Side-chain swaps in a minibinder against a nucleotidyltransferase

The target is a nucleotidyltransferase from Bacteroidota.

Target sequence: MEEKLKDTLLLICKLLNKFQVRYVLVGGTAVALNGYYRHSITISGELSDKPDIDIWYNPTYENYYNILKVMQELGQDVTEFMEEQTPDPRKSFFKVEFDDFTLDLLPEIKANIKFMEADKRKGTVEFEGTEVHFINYSDLIEDKKATARKKDLEDIERLRDIRGEE

Starting binder sequence: VLSESERRRLRRRVRRGMRTAREIFRENPGARRVRLLLPFSRDGRRTWLHLILARRDRDDPDSYRMDVYFTRRDR

The predicted pose of the binder on its target:
Amino acid sequence: MEEKLKDTLLLICKLLNKFQVRYVLVGGTAVALNGYYRHSITISGELSDKPDIDIWYNPTYENYYNILKVMQELGQDVTEFMEEQTPDPRKSFFKVEFDDFTLDLLPEIKANIKFMEADKRKGTVEFEGTEVHFINYSDLIEDKKATARKKDLEDIERLRDIRGEE
Amino acid sequence: VLSESERRRLRRRVRRGMRTAREIFRENPGARRVRLLLPFSRDGRRTWLHLILARRDRDDPDSYRMDVYFTRRDR
């Protein structure tokens, strides 16, 4: 399970780097990168969950079209998006459900943080020659506080325990 | 032309997608468009079901236009 998430992250981040997309990973994947790996588990009942890979991208036109190249490489038909005359990257959310994971492409997060400032503070880790960029600890806490779902509060508590502080 | 089984699955996927998009619009007041790409089997072939939801009214997250179409899926 952890190995599968790592392989998925490498695939996605390799493509993001190949097409020069400015991004930071957020959400549960960022919790794992700031501390411990987390994965989705089938809960009791009849539903199963897939990992969500949440990517916050800088919503410029250049970055938006580079994301479309990533989507095309992932097997998406992006023709309609490429031909759109007045796209608005700042207001465009993508959610792609693959068999093994869900990819969320977000032009904004809930915290009141500018992308360029978060990008300057971002964490970077290298797996098998591939750089992986993710939101840093402090910004992640702020985003989780702003979202304030039960899962997000649990993530905050866990992140604080990892650092052994407040 | 979709079979009855495919029509039933499509209705479920569209309803779920609409719920997802409504949540995104509610949580993001500035959002104008949500693009959902969902797996869907059609005629024994794997496709992407595209749901493109565009907000009609900034003050009502339940007011939107939806475009639905399929593309081939390589993965």

All structures and binding effects described here are computed, and none has been measured.

The starting binder is the baseline for the first candidate, which combines Val34→Ala, Leu38→Phe and Tyr69→Arg. These strand residues respectively graze target Phe93, rest against target Glu97 and hydrogen-bond to target Glu80. Predicted affinity falls. No reliable complex emerges, so the cause is uncertain.

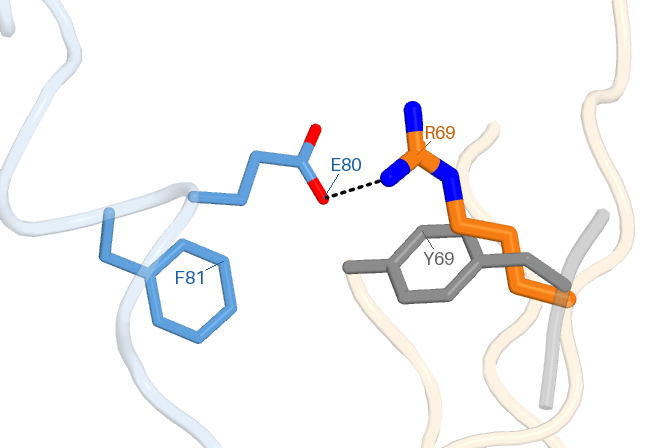
Tyr69→Arg beside target Glu80 and Phe81, with the old side chain gray, the new one orange and target residues blue. Only one of the repeated predictions is pictured each time, with dashes for its possible hydrogen bonds; some don't hold up in repeat predictions, and the text doesn't count them.

The next candidate joins Leu38→Phe with Arg35→His and Asp74→Leu. Arg35, in the first strand, contacts target Tyr64, Phe81, Glu84 and Phe94, while loop residue Asp74 brushes target Gly75. This version is predicted to bind better and becomes the baseline. His35 keeps the backbone hydrogen bonds and both phenylalanine contacts, suggesting that arginine's polar links are dispensable. Phe38 still meets target Glu97, and Leu74 has no stable partner.

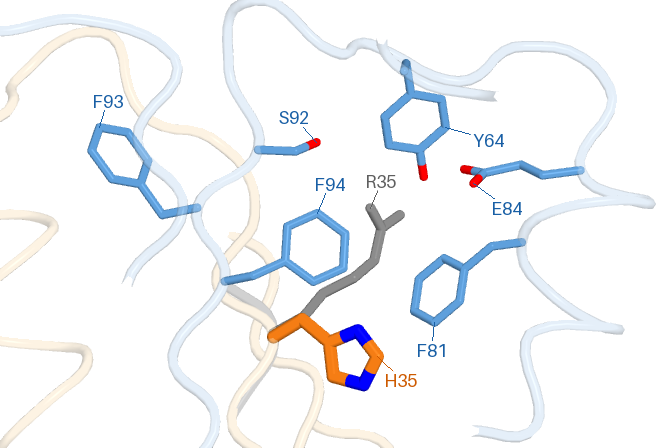
Arg35→His among target Tyr64, Phe81, Glu84 and Phe94.

Asn28→Gln and Thr71→Tyr alter a loop residue lying against target Phe93 and a third-strand residue against target Asp77. Predicted binding is reduced. Both contacts survive, and the larger side chains also reach target Lys110 and Glu80, respectively, so the contacts do not explain the loss.

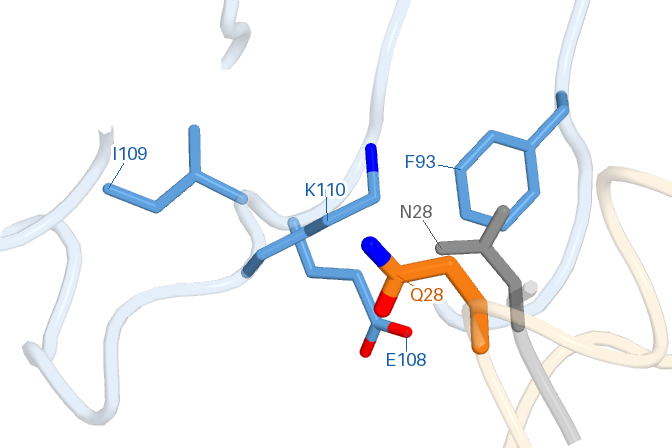
Asn28→Gln near target Phe93, Glu108 and Lys110.

Arg32→Asp, Leu36→Ile and Leu37→Lys come together. Loop residue Arg32 touches target Lys91; in the first strand, Leu36 meets target Lys95, and Leu37 meets target Gln76 and Val96. The candidate is expected to be a far weaker binder. Its placement is unresolved, but a charge beside nonpolar target Val96 is plausibly costly.

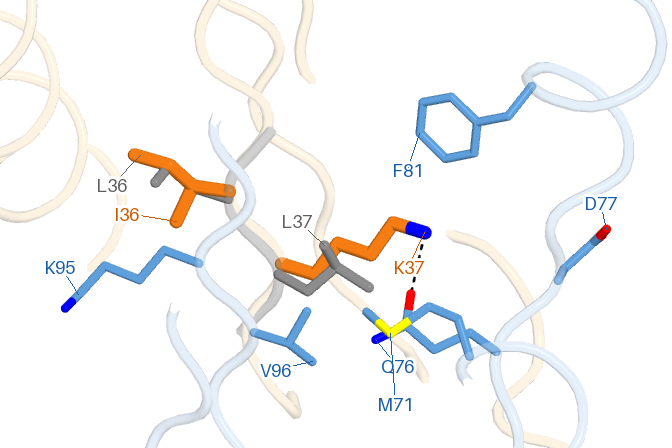
Leu37→Lys and Leu36→Ile near target Gln76, Phe81, Lys95 and Val96.

Leu37→Val shortens that same leucine, accompanied by Tyr69→Ala and Arg73→Leu. Tyr69 leans on target Glu80, and Arg73 forms a salt bridge with target Asp99. The combination is computed to be unfavorable. Val37 retains its backbone bonds but loses target Gln76, while Ala69 and Leu73 lose their partners, so a sparser interface may be responsible.

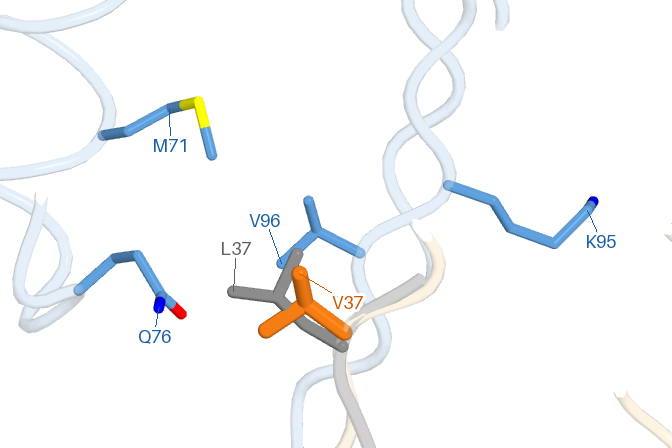
Leu37→Val beside target Gln76, Lys95 and Val96.

Thr20→His, Arg32→Tyr and Arg46→Glu change a helix contact with target Lys95, the loop contact with target Lys91 and a salt bridge with target Asp99. Predicted affinity falls sharply. There is no dependable structure, though Glu46 could repel the aspartate that arginine attracts.

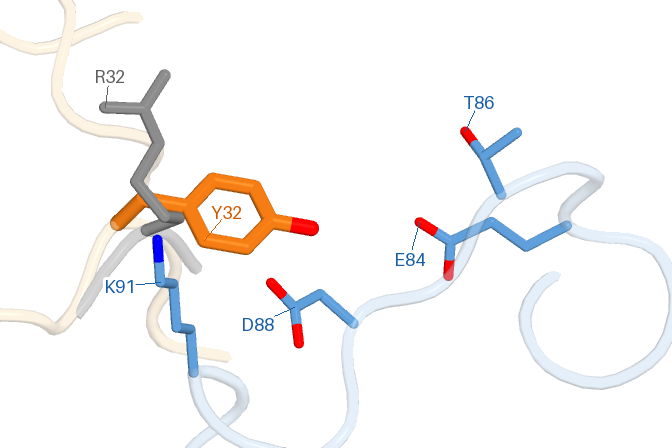
Arg32→Tyr near target Glu84, Asp88 and Lys91.

Met18→Gln replaces a helix residue without a lasting target contact, and Ala31→Val enlarges a loop residue touching target Phe93. Predicted binding is greatly improved, and both swaps enter the baseline. Gln18 stays off the interface, while Val31 meets the same ring. Valine may cover that nonpolar surface better, but neither swap is tested alone.

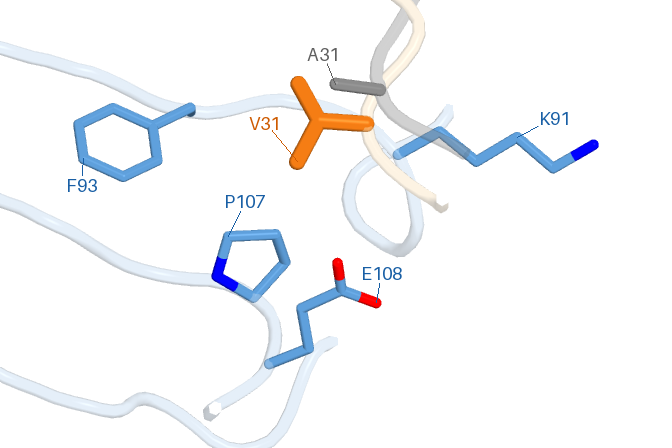
Ala31→Val beside target Phe93, Pro107 and Glu108.

Leu36→Lys and Arg75→His replace residues resting on target Lys95 and Gly75, respectively. The candidate is predicted to bind worse. Lys36 trades its packing for a salt bridge with target Glu97, terminal His75 only skims the target, and binder His50 loses target Phe81. The new charge pair apparently fails to repay the lost packing.

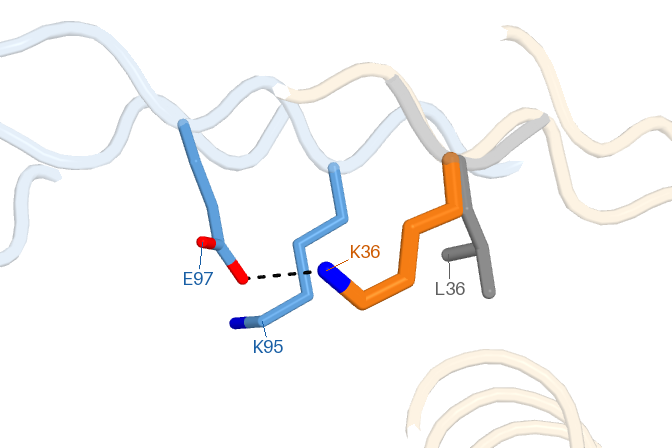
Leu36→Lys with target Lys95 and Glu97.

Ile24→Leu and Trp48→Thr accompany a repeat of Asn28→Gln. Helix residue Ile24 touches target Phe93, which Asn28 now only grazes, and second-strand Trp48 spans target Gln76, Val96, Glu97 and Phe98. Predicted affinity rises, making this the baseline. Leu24 keeps the ring contact, Thr48 hydrogen-bonds to target Gln76, and Gln28 bonds to the backbone of target Glu108. Binder Glu23 and Glu27 gain salt bridges with target Arg149 and Lys110. These polar links may outweigh tryptophan's packing, although Gln28's earlier showing cautions against crediting it alone.

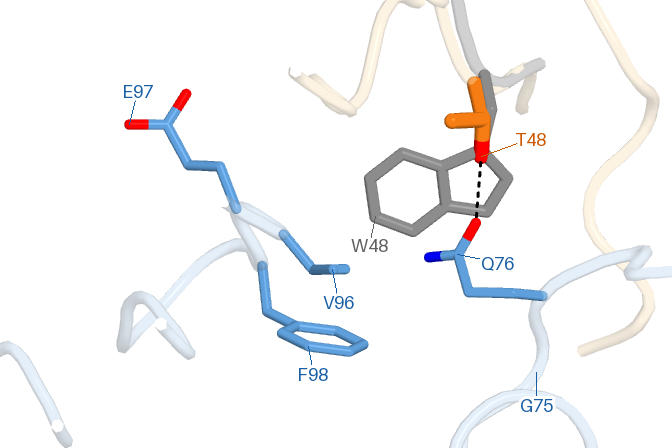
Trp48→Thr near target Gln76, Val96, Glu97 and Phe98.

Glu27→Lys, Arg33→Gln and Thr71→Asp act on salt bridges with target Lys110 and Glu84 and a contact with target Asp77. Predicted binding is greatly reduced. All three interactions disappear, although Gln33 keeps its backbone bonds and adds a hydrogen bond to target Ser92. Lost attraction, perhaps with repulsion between binder Asp71 and target Asp77, is a likely cause.

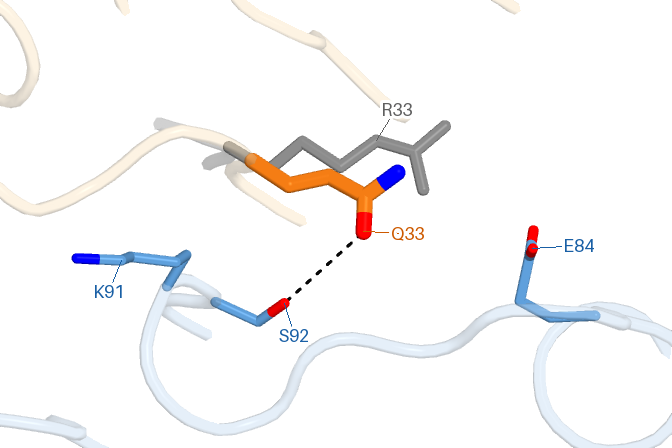
Arg33→Gln beside target Glu84, Lys91 and Ser92.

Val31→Trp is paired with Arg75→Ile. In this baseline, Val31 sits against target Glu108, and Arg75 hydrogen-bonds to the backbone of target Gln72 and Glu73. The pair is computed to be strongly unfavorable. The binder cannot be placed reliably; tryptophan may crowd the loop, and isoleucine's side chain cannot donate hydrogen bonds.

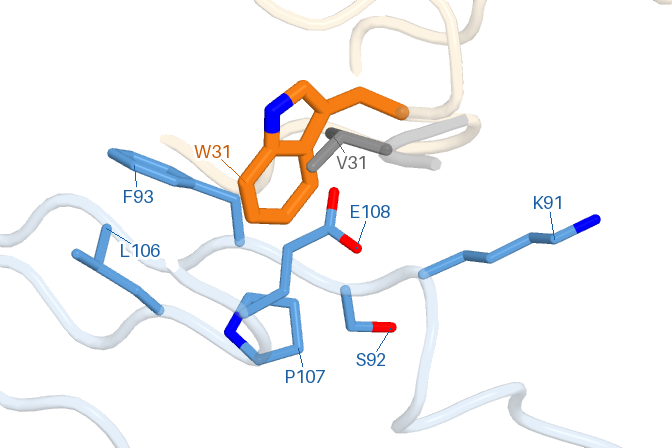
Val31→Trp among target Phe93, Leu106, Pro107 and Glu108.

Glu27→Arg and Thr71→Val revisit the bridge to target Lys110 and the contact with target Asp77. Predicted binding is essentially unchanged, and the baseline stays. Arg27 makes a backbone hydrogen bond with target Lys110 but approaches positive target Arg149, while Val71 preserves its packing. Gains elsewhere, including a bond from binder His50 to target Glu80, may offset the lost helix salt bridges.

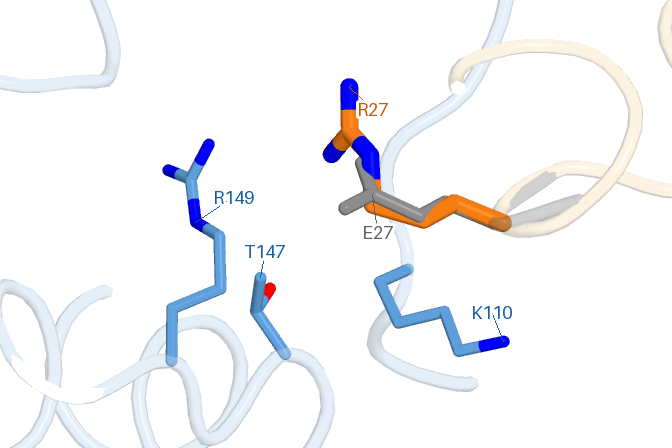
Glu27→Arg near target Lys110, Thr147 and Arg149.

Gln28→Arg, Phe38→Lys and Leu74→His follow. Gln28 bonds to target Glu108, Phe38 lies against target Glu97, and Leu74 now nestles against target Gly75, Gln76 and Asp77. This candidate is predicted to bind much worse. The binder shifts: Arg28 touches target Phe93, Leu106 and Lys110, Lys38 makes a backbone bond with target Gln76, and His74 disengages. Losing two hydrophobic side chains may unsettle the fit.

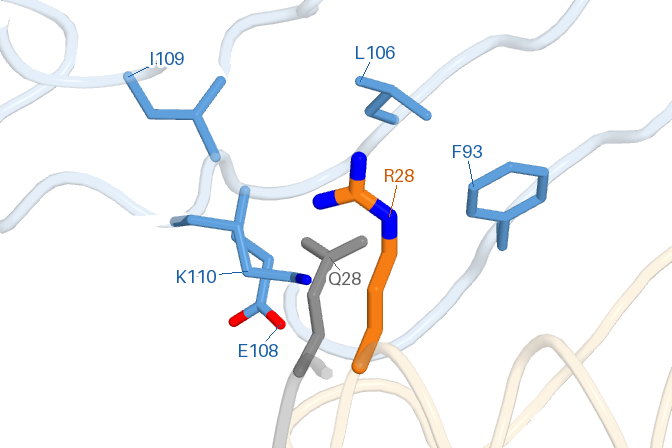
Gln28→Arg among target Phe93, Leu106, Glu108 and Lys110.

Gln28→Leu, Leu36→Thr and Arg75→Phe replace two residues that hydrogen-bond to the target backbone and the leucine against target Lys95. The result is expected to be a much weaker binder. No trustworthy complex is available, but losing those bonds to nonpolar side chains could contribute.

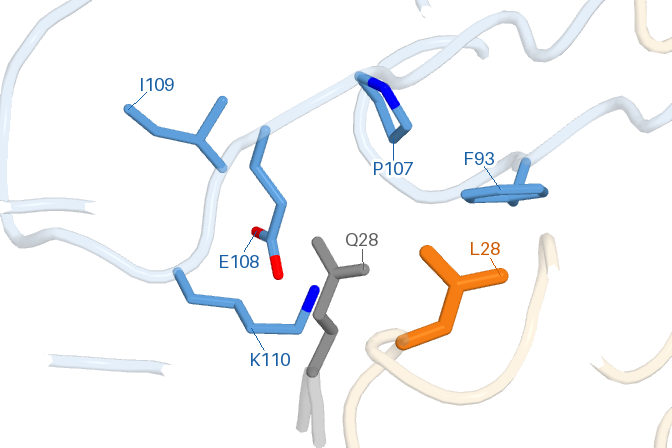
Gln28→Leu laid onto the baseline pose, near target Phe93, Glu108 and Lys110.

Arg33→Lys, Arg72→Val and Arg75→Gln exchange arginines that respectively bridge to target Glu84, brush target Asp77 and bond to the target backbone. Predicted affinity falls steeply. With the arrangement uncertain, one can only suspect that lysine and glutamine lack arginine's reach and bonding geometry.

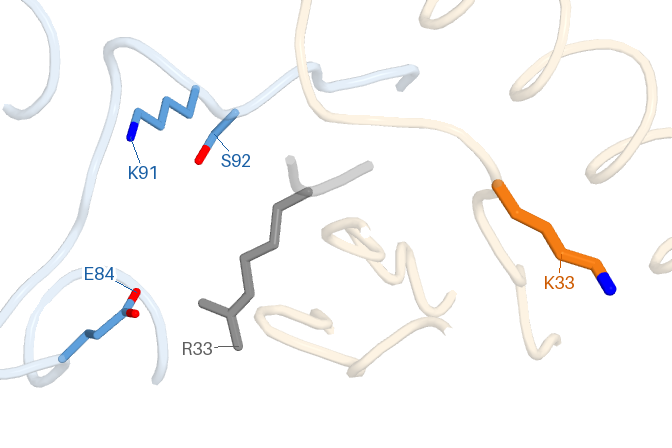
Arg33→Lys laid onto the baseline pose, near target Glu84, Lys91 and Ser92.

The best design overall carries Met18→Gln, Ile24→Leu, Asn28→Gln, Ala31→Val, Arg35→His, Leu38→Phe, Trp48→Thr and Asp74→Leu, and is predicted to bind far better than the start.

Final sequence: VLSESERRRLRRRVRRGQRTARELFREQPGVRRVHLLFPFSRDGRRTTLHLILARRDRDDPDSYRMDVYFTRRLR

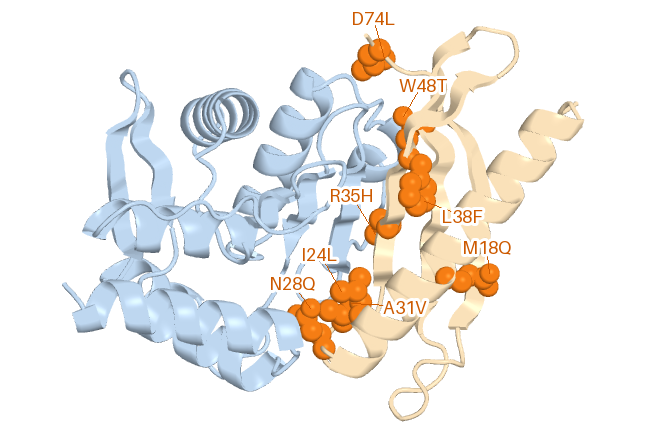
The final complex, with the target pale blue, the binder pale orange and side chains that differ from the start as orange spheres.

The predictions favor a binder whose residues 32, 33, 35 and 37 pair backbone to backbone with the target from Lys91 to Glu97. Along this stretch they favor side chains that pack: compact Val31, His35 against target Phe81 and Phe94, and hydrophobic Leu36, Leu37 and Phe38. Binder Leu24 and Val34 cover target Phe93, while Leu74 holds the loop around target Gly75.

Around that core, the favored binder residues are polar: Arg33 and Arg46 facing target Glu84 and Asp99, Gln28 and Arg75 bonding to the target backbone, and small Thr48 bonding to target Gln76. The salt bridge from binder Glu27 appears negotiable. The predictions discourage lysine at binder positions 36 to 38, great bulk at 31, acids at 46 or 71, and replacing Arg33 or Arg75. Because every swap comes with others, these preferences remain inferences from combinations.